Antibody substitutions against the THUMP domain of methyltransferase K/L

The target is the THUMP domain of ribosomal RNA large subunit methyltransferase K/L from Aeromonas salmonicida.

Target sequence (residues named without a prefix): IGYKACLWSRFASRIVLVLSEFQMNDDLDLYLGAHTIPWEEHFSGTSTIAVDFTGTNPAIRNTQYGALKIKDAIVDRFTKRGHVRPDVDKKAPDIRIMAHLGKGKANITLDL

Starting antibody Fv (heavy chain H: and light chain L:, each numbered sequentially): VH: QVQLVQSGAEVKKPGSSVKVSCKASGGTLDFPFDSWVRQAPGQGLEYLGWIFPDYGLTKYNEKFKGRVTITADKSTSTAYMELSSLRSEDTAVYYCARSKPELGLGPGLEYWGQGTMVTVSS VL: DVVMTQSPLSLPVTLGQPASISCRSSQSLQLSNGISGLYWFQQRPGQSPRRLIYKASNRDSGVPDRFSGSGSGTDFTLKISRVEAEDVGVYYCMQNLFFPPTFGQGTKLEIK

Co-folded model of the target and the binder:
């Protein structure tokens, strides 16, 4: 079990684990910010995942594109480290990742 | 520990290009950022850009976009910075620096090369 | 770009006396988890920079304990408790929360 950066939020209707917050101006920043998260310490590559992405800016004008970049970062990290890569299951994932882009920052959380 | 060794000093004419190398020993390029920073004589430090070699991803300071190109050869643990259309104000010591990714932050510039003096004169 | 302002720019110090260098950023460098993207470097005459402090207050391996960093948000300080002859050089702060990373102007430390 590895370390994780987390912040419990009580302003939403549910409890989430904050994994990272970073400044970003473009999709490259989003990818690298997500790739830096030690995903393999939070779940196995045999798990299924879904990424929900909210918010936009001039560089990320499409939430589906933002979700795809984060999913790519997760998959690339597992693959690079020799692990089985997680498959996507939008309906009933084992692990749900939430990302929010606002005011020049990205926040990436795990839905508990 | 990582040691970074850069290529030797260069004297260049305005309008030409220079390519500086930075080779690591005791480590790899698989996860580290390779960053480039310059220092004009008697001046402070100025960041040029970085490469993340695993995927060939690069990011450049807008001030230098279009003139700077950073590449890497993972098989030799070597990164390269090329600066084109040289001007006299590009005269500086050019440093490579490497660092591990840190959560929520950019490159931390943990290890530095010895520097490469590039002189641009007519 | 985030502007980093150092004070003083020139710092003559008597051997064995303390030294203090201030660094101020034009924007907060603090993440919601309390970590600040602020770094201190030492450049001895004729040498490449050497990192002393990372994330505002953490001393790098091999850096003497007479060096300490403090501060948060926009105001940061590097202190040397007892200046030694080998401490002569220029000290730079740097932020890496926003791209591009930016440096202060430098503080030249000299022995009186």
């Amino acid at each position: 079990i590895g370390y994780k950066a987390c912040l419990w939020s009580r302003f939403a209707s549910r409890i989430v684990l904050v994994l990272s917050e970073f400044q970003m101006n473009d999709d490259l920043d989003l990818y690298l910010g997500a790739h830096t998260i030690p995903w393999e310490e939070h779940f196995s590559g045999t798990s299924t995942i879904a990424v929900d992405f909210t918010g936009t800016n001039p560089a990320i004008r499409n939430t589906q594109y933002g979700a795809l970049k984060i999913k790519d970062a997760i998959v690339d990290r597992f693959t690079k480290r020799g692990h089985v890569r997680p498959d996507v299951d939008k309906k009933a994932p084992d692990i749900r990742i939430m990302a929010h882009l606002g005011k020049g920052k990205a926040n990436i959380t795990l839905d508990l | 520990q990582v040691q970074l060794v850069q290529s030797g000093a260069e004297v260049k004419k305005p309008g030409s290009s220079v390519k500086v190398s930075c080779k690591a020993s005791g480590g790899t390029l698989d996860f580290p950022f390779d960053s480039w920073v310059r220092q004009a004589p008697g001046q402070g430090l100025e960041y040029l850009g970085w490469i993340f070699p695993d995927y060939g991803l690069t990011k450049y300071n807008e001030k230098f976009k279009g003139r700077v190109t950073i590449t890497a050869d993972k098989s030799t643990s070597t990164a390269y910075m090329e600066l084109s259309s040289l001007r006299s104000e590009d005269t500086a010591v050019y440093y490579c620096a490497r660092s591990k990714p840190e959560l929520g932050l950019g490159p931390g510039l943990e290890y530095w090369g010895q520097g490469t003096m590039v002189t641009v004169s007519s | 770009d985030v502007v980093m302002t150092q004070s003083p720019l020139s710092l003559p110090v008597t051997l064995g006396q303390p030294a203090s260098i201030s660094c101020r950023s034009s924007q907060s460098l603090q993440l919601s988890n309390g970590i600040s993207g602020l770094y201190w470097f030492q450049q001895r005459p004729g040498q490449s920079p050497r990192r002393l402090i990372y994330k505002a207050s953490n001393r790098d391996s091999g850096v003497p304990d007479r060096f300490s960093g403090s501060g948060s948000g926009t105001d940061f300080t590097l202190k040397i408790s007892r200046v030694e002859a080998e401490d002569v050089g220029v000290y730079y702060c740097m932020q890496n929360l926003f791209f591009p990373p930016t440096f202060g102007q430098g503080t030249k430390l000299e022995i009186k």

Every structure here is predicted, and every verdict on binding is computed from those structures rather than measured.

Round 1. Problem: What does changing H:leucine 103 to methionine do to the starting design? Solution: Predicted affinity falls. H:Leu103, in CDR-H3, rests against the target's Thr36 and Ile37, whereas the variant cannot be docked reliably. Methionine is also nonpolar, so hydrophobicity alone seems insufficient here.

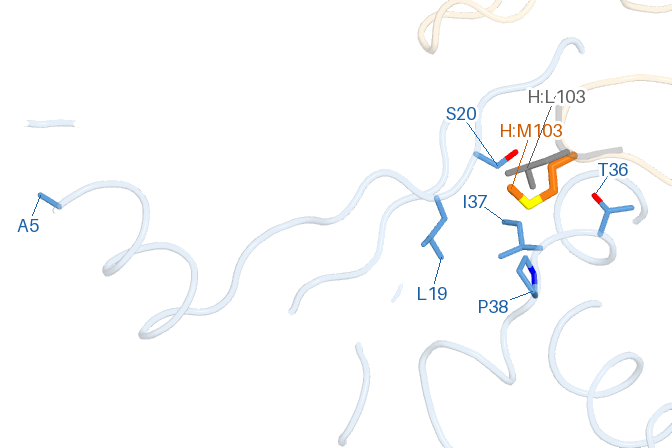
H:leucine 103 to methionine, with the old side chain gray, the new one orange, and target residues including Thr36 and Ile37 blue. Each close-up shows one of several predicted models, with close polar atoms joined by dashes; the discussion ignores those that don't recur across predictions.

Round 2. Problem: What follows from H:aspartate 54 to tyrosine, H:leucine 103 to proline and H:glutamate 110 to glutamine? Solution: The trio is predicted to be harmful. H:Asp54 in CDR-H2 originally forms a salt bridge with Lys80, while H:Glu110 in CDR-H3 has no stable partner. The variant's placement is uncertain, and no single substitution can be blamed.

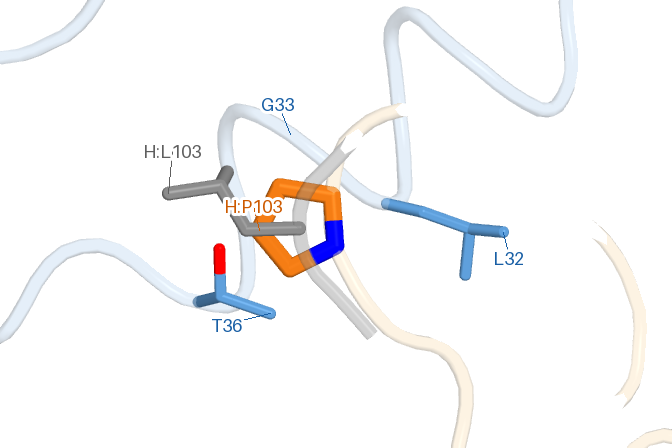
H:leucine 103 to proline near Leu32, Gly33 and Thr36, with the old binder overlaid on the new pose.

Round 3. Problem: How do H:tryptophan 50 to tyrosine, H:leucine 103 to serine and L:leucine 97 to histidine fare together? Solution: Predicted affinity drops. H:Trp50 in CDR-H2 covers Leu28 and Leu32, and L:Leu97 in CDR-L3 meets Gln23. All three replacements are more polar, which may weaken packing, but no dependable model shows their contacts.

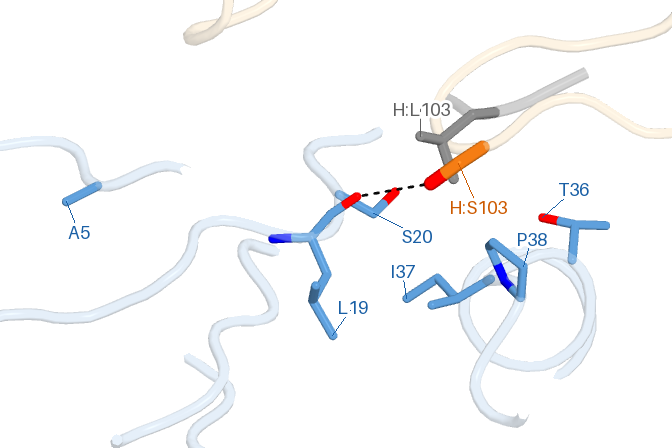
H:leucine 103 to serine beside Ser20, Thr36 and Ile37.

Round 4. Problem: What about just H:aspartate 54 to tyrosine and H:leucine 103 to proline? Solution: This pair is also predicted to be harmful. The original contacts with Lys80, Thr36 and Ile37 give way to an uncertain arrangement, so the setback does not require round 2's substitution at H:110.

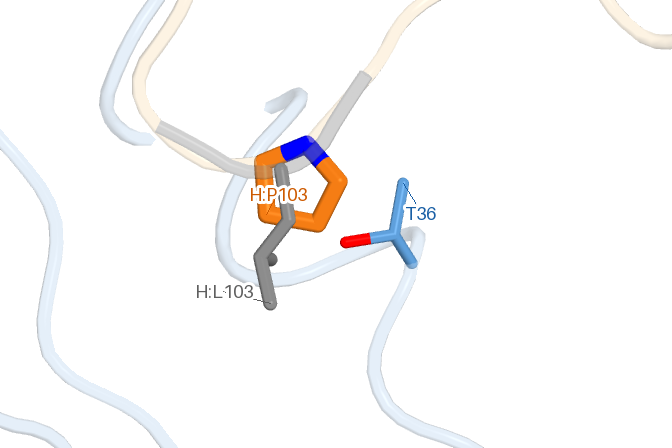
H:leucine 103 to proline near Thr36, with the old binder overlaid on the new pose.

Round 5. Problem: What is the effect of L:serine 36 to asparagine, in CDR-L1? Solution: It is predicted to be harmless, without a clear gain. Neither residue steadily contacts the target. Elsewhere, H:Asp54 trades its salt bridge with Lys80 for a backbone hydrogen bond, among other shifts. The starting design stays.

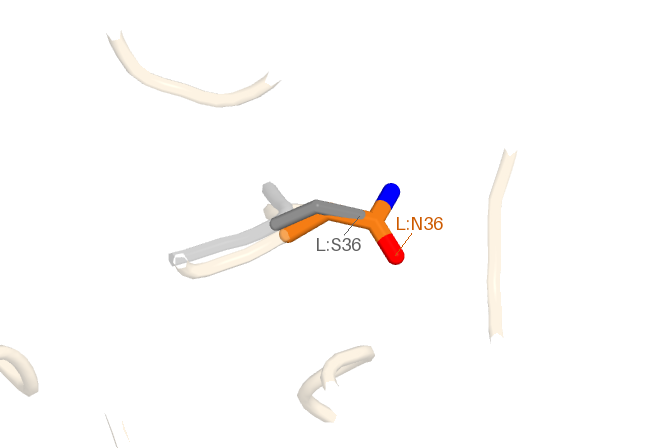
L:serine 36 to asparagine, with no target residue close enough to draw.

Round 6. Problem: How does H:aspartate 54 to glutamate compare with the starting design? Solution: Predicted affinity falls. Glutamate keeps the charge that pairs with Lys80 but is one carbon longer, and the complex is no longer modelled with confidence. Preserving charge is apparently not enough.

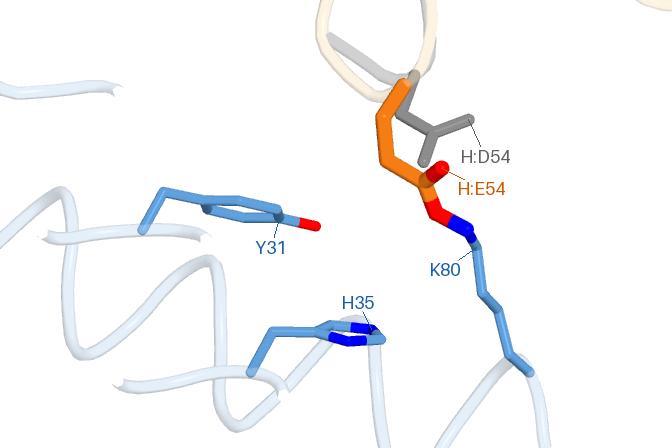
H:aspartate 54 to glutamate near Tyr31, His35 and Lys80, with the old binder overlaid on the new pose.

Round 7. Problem: What comes of H:tyrosine 55 to arginine, H:lysine 100 to aspartate and H:glycine 104 to arginine? Solution: Together they lower predicted affinity. H:Tyr55 in CDR-H2 lies against His35 and Asp76 and hydrogen-bonds to the latter's backbone. In CDR-H3, H:Gly104 skims Ser20 to Phe22, and H:Lys100 has no lasting contact. Losing the ring or crowding the glycine site could matter, but the new geometry is unresolved.

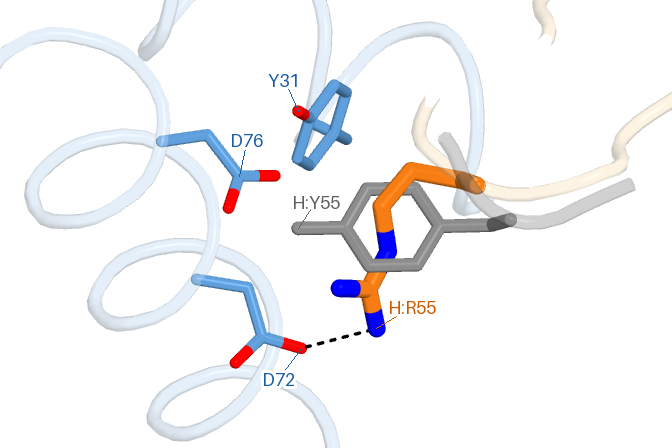
H:tyrosine 55 to arginine near Tyr31, Asp72 and Asp76, with the old binder overlaid on the new pose.

Round 8. Problem: What happens with H:proline 101 to glutamate and L:leucine 31 to lysine? Solution: Predicted affinity rises sharply, and this becomes the best design so far. In CDR-H3, H:Pro101 only leans on Thr36. H:Glu101 keeps that contact, touches and hydrogen-bonds to His35, and forms a salt bridge with Arg77. In CDR-L1, L:Lys31 hydrogen-bonds to the backbone of Glu21, a residue the leucine merely grazes. An acid plausibly suits the basic patch around Arg77, although the gain belongs to the pair.

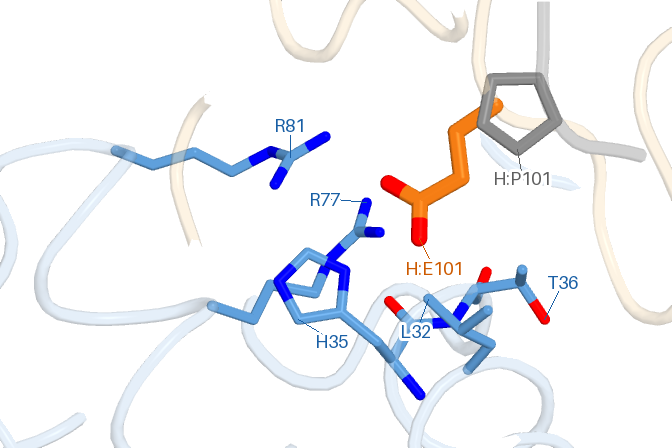
H:proline 101 to glutamate among His35, Thr36, Arg77 and Arg81.

Round 9. Problem: With that pair carried forward, what does H:aspartate 54 to tyrosine do? Solution: Predicted affinity holds about level. H:Asp54 now hardly reaches Lys80, so there is no salt bridge to lose. The tyrosine settles against Lys80 without evident benefit and is not kept.

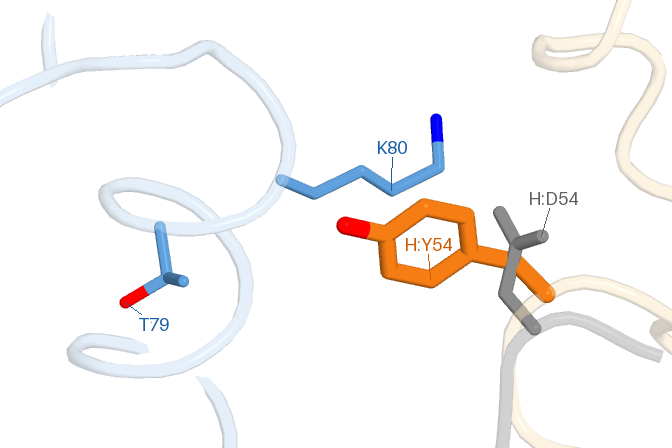
H:aspartate 54 to tyrosine beside Thr79 and Lys80.

Round 10. Problem: How does H:glutamate 101 to asparagine fare? Solution: It is predicted to be very harmful. Asparagine is shorter and neutral, so it cannot reproduce the salt bridge to Arg77, and no trustworthy complex emerges. Since L:Lys31 remains, the glutamate appears important in its own right.

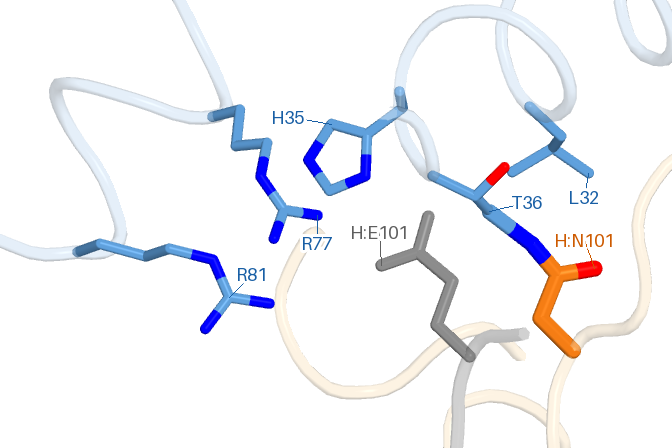
H:glutamate 101 to asparagine among His35, Thr36, Arg77 and Arg81.

Round 11. Problem: What results from H:proline 53 to valine, H:leucine 103 to proline and L:glycine 37 to alanine? Solution: Predicted affinity declines. H:53 in CDR-H2 and L:37 in CDR-L1 lack steady contacts before and after, while H:103 switches from Ile37 to Thr36. H:Glu101 gains salt bridges to Lys80 and Arg81, but packing is lost between H:Tyr55 and Asp76, H:Lys59 and Leu28, and H:Glu101 and His35. Extra charge pairs apparently do not compensate.

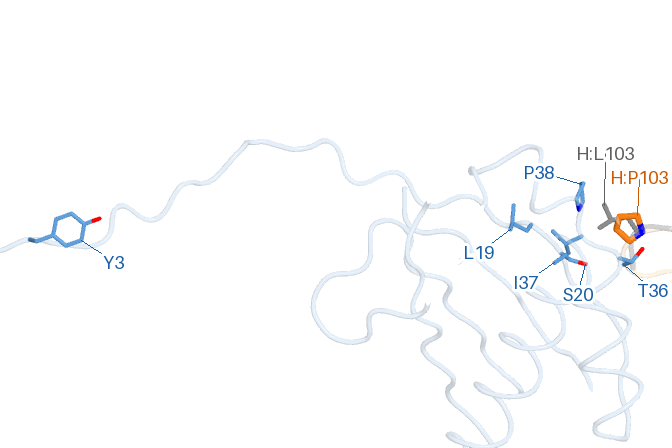
H:leucine 103 to proline beside Ser20, Thr36 and Ile37.

Round 12. Problem: What if H:leucine 29 to aspartate accompanies H:aspartate 54 to tyrosine? Solution: Predicted affinity falls steeply, and the docking becomes unreliable. The tyrosine alone is tolerated in round 9, which points to H:Asp29 or the combination. H:Leu29 has no stable target contact, so it may instead support the shape of CDR-H1.

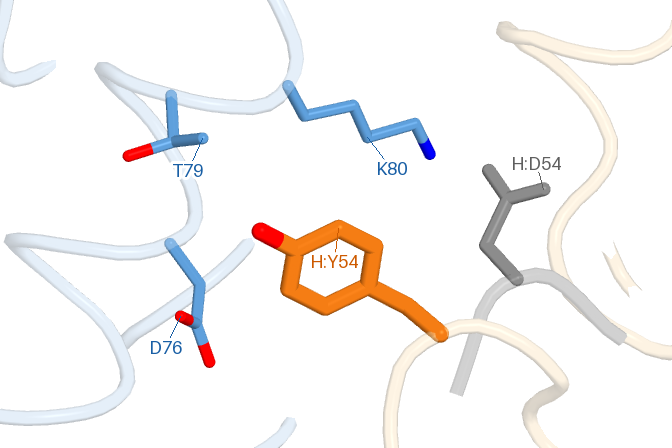
H:aspartate 54 to tyrosine near Asp76, Thr79 and Lys80.

Round 13. Problem: How does the design respond to H:glutamate 102 to aspartate and L:leucine 97 to proline? Solution: The pair is predicted to be harmless but is not adopted. Either acid at H:102 in CDR-H3 only brushes Thr36. L:Pro97 loosens the contact with Gln23, suggesting that close packing from this position is dispensable.

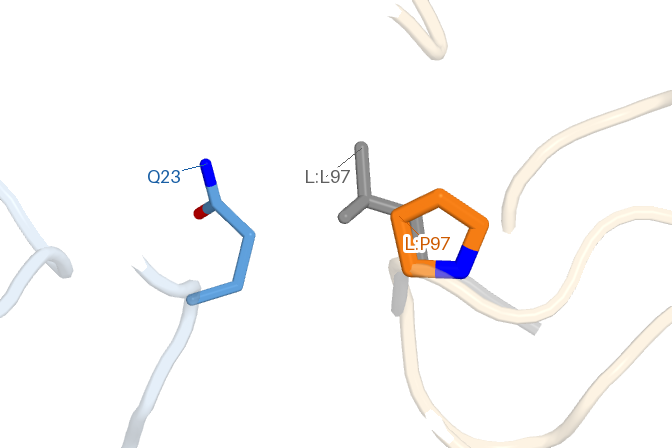
L:leucine 97 to proline beside Gln23.

Round 14. Problem: What do H:aspartate 54 to tyrosine, H:leucine 103 to proline and H:leucine 105 to phenylalanine do together? Solution: A large fall in predicted affinity results. H:Tyr54 meets Lys80 and H:Pro103 meets Thr36, while H:105 in CDR-H3 gives up its faint contact with Thr36. Hydrogen bonds from H:Tyr55 to His35 and from the H:Gly104 backbone to Thr36 disappear, which may contribute despite new salt bridges elsewhere.

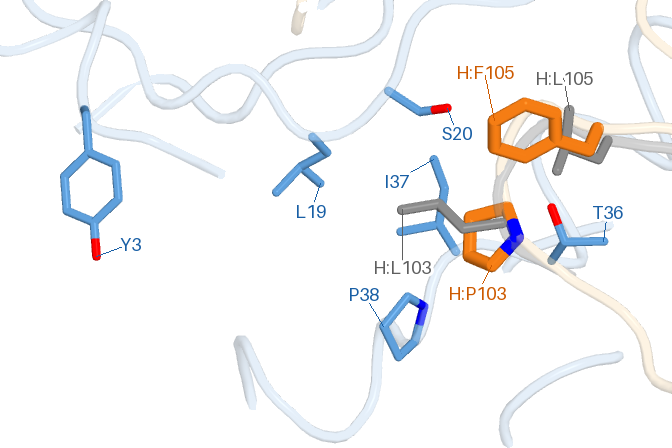
H:leucine 103 to proline and H:leucine 105 to phenylalanine near Ser20, Thr36 and Ile37.

Round 15. Problem: What about H:proline 53 to valine, H:aspartate 54 to tyrosine and H:leucine 105 to phenylalanine? Solution: Predicted affinity rises, and all three enter the best design so far. Where the aspartate scarcely reaches Lys80, H:Tyr54 lies against both His35 and Lys80. H:Val53 and H:Phe105 make no steady contact, and H:Leu103 picks up Ser20. Replacing the proline may let CDR-H2 seat the tyrosine better, but this round cannot divide the credit.

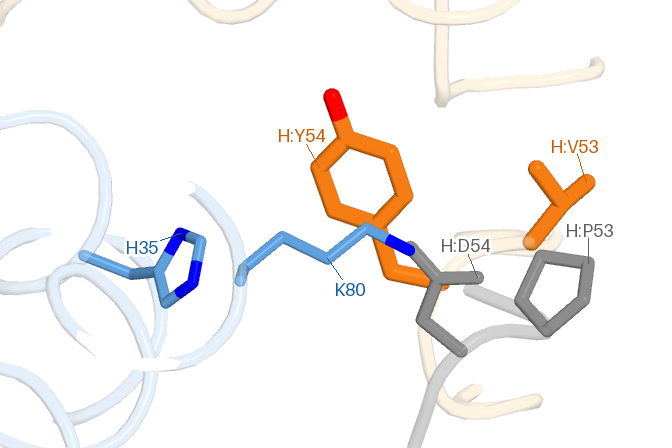
H:aspartate 54 to tyrosine and H:proline 53 to valine near His35 and Lys80.

Round 16. Problem: On this new background, what follows from H:glycine 104 to valine and L:leucine 97 to threonine? Solution: The pair is predicted to be strongly harmful. H:Gly104 sits close to Ser20, Glu21, Phe22 and Thr36, and L:Leu97 rests on Gln23, but the variant has no credible placement. Because L:97 tolerates proline in round 13, the likelier cause is valine crowding or stiffening the glycine site.

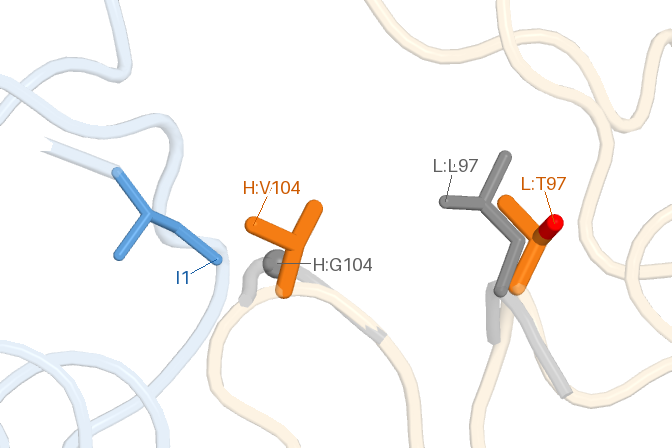
H:glycine 104 to valine and L:leucine 97 to threonine with the target's Ile1, the old binder overlaid on the new pose.

Round 17. Problem: What does H:glutamate 101 to leucine do? Solution: Predicted affinity plunges. Leucine offers similar bulk but can supply neither the hydrogen bond to His35 nor the salt bridge to Arg77, and the binding mode becomes doubtful. This site seems to need the carboxylate.

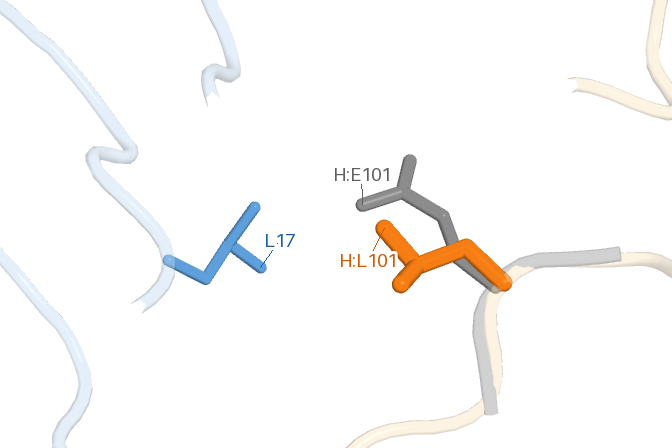
H:glutamate 101 to leucine with the target's Leu17, the old binder overlaid on the new pose.

Round 18. Problem: How does H:leucine 103 to proline fare alone? Solution: It is predicted to be helpful and joins the best design so far. Leucine presses on Ser20 and Ile37, whereas proline only skims those residues, Thr36 and Pro38. The contacts do not explain the gain, though proline may steady the loop. This design differs from round 14's only by H:Val53, so that valine matters in this setting.

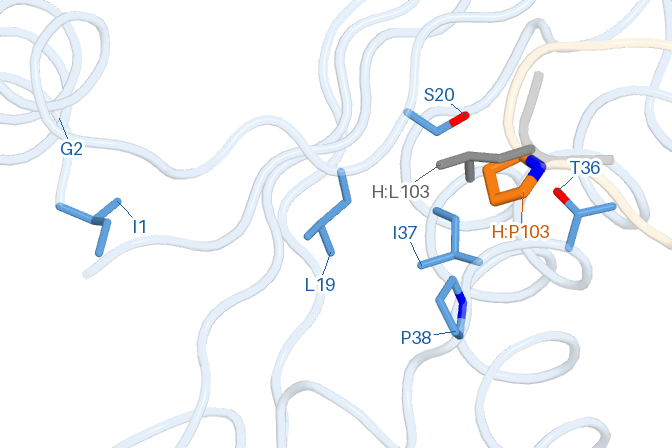
H:leucine 103 to proline beside Ser20, Thr36, Ile37 and Pro38.

Round 19. Problem: What comes of H:glutamate 101 to methionine with L:lysine 31 to phenylalanine? Solution: Predicted affinity falls heavily. H:Glu101 now pairs with both Arg77 and Arg81, and L:Lys31 hydrogen-bonds to the Glu21 backbone. Nonpolar side chains cannot replace these links, and the variant is not placed with confidence. Rounds 10 and 17 suggest that losing the glutamate could suffice.

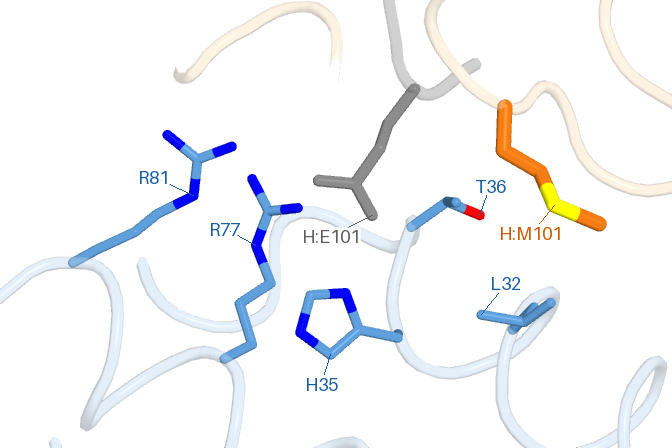
H:glutamate 101 to methionine among His35, Thr36, Arg77 and Arg81.

The overall best is the design from round 18, with predicted affinity far above the start and a confidently modelled interface. It carries H:Val53, H:Tyr54, H:Glu101, H:Pro103, H:Phe105 and L:Lys31.

Final sequence: VH: QVQLVQSGAEVKKPGSSVKVSCKASGGTLDFPFDSWVRQAPGQGLEYLGWIFVYYGLTKYNEKFKGRVTITADKSTSTAYMELSSLRSEDTAVYYCARSKEEPGFGPGLEYWGQGTMVTVSS VL: DVVMTQSPLSLPVTLGQPASISCRSSQSLQKSNGISGLYWFQQRPGQSPRRLIYKASNRDSGVPDRFSGSGSGTDFTLKISRVEAEDVGVYYCMQNLFFPPTFGQGTKLEIK

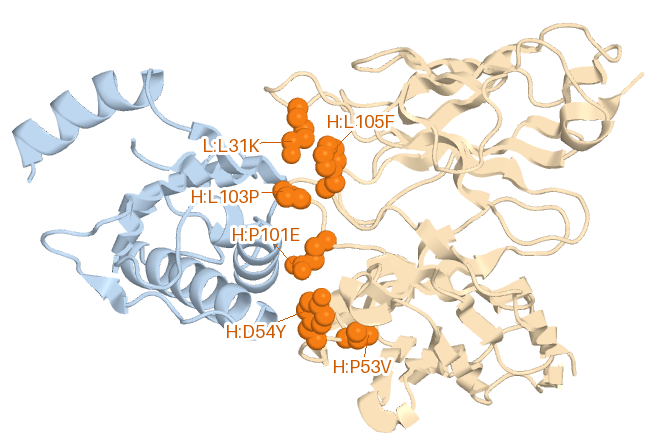
The final complex, with the target pale blue, the binder pale orange and side chains that differ from the start as orange spheres.

Against this target, the predictions most clearly favor glutamate at H:101, facing His35, Arg77 and Arg81. They also favor a largely aromatic and nonpolar CDR-H2 over the target's helices. H:Trp50, H:Phe52, H:Tyr54, H:Tyr55 and H:Leu57 together cover Leu28, Tyr31, Leu32, His35 and Lys80, with H:Tyr55 adding hydrogen bonds and H:Lys59 pairing with Asp29. Along the target's strand, the H:Gly104 backbone hydrogen-bonds to Ser20, polar L:Lys31 and L:Ser32 bond to Glu21, and L:Phe98 rests on Gln23. Most of these positions are not tested singly.

The predictions argue against neutral replacements at H:101 and, less directly, against bulk at H:104 or an acid at H:29. They favor proline at H:103 only in the company of H:Val53, H:Tyr54 and H:Phe105, so a substitution is best judged in the design that will carry it.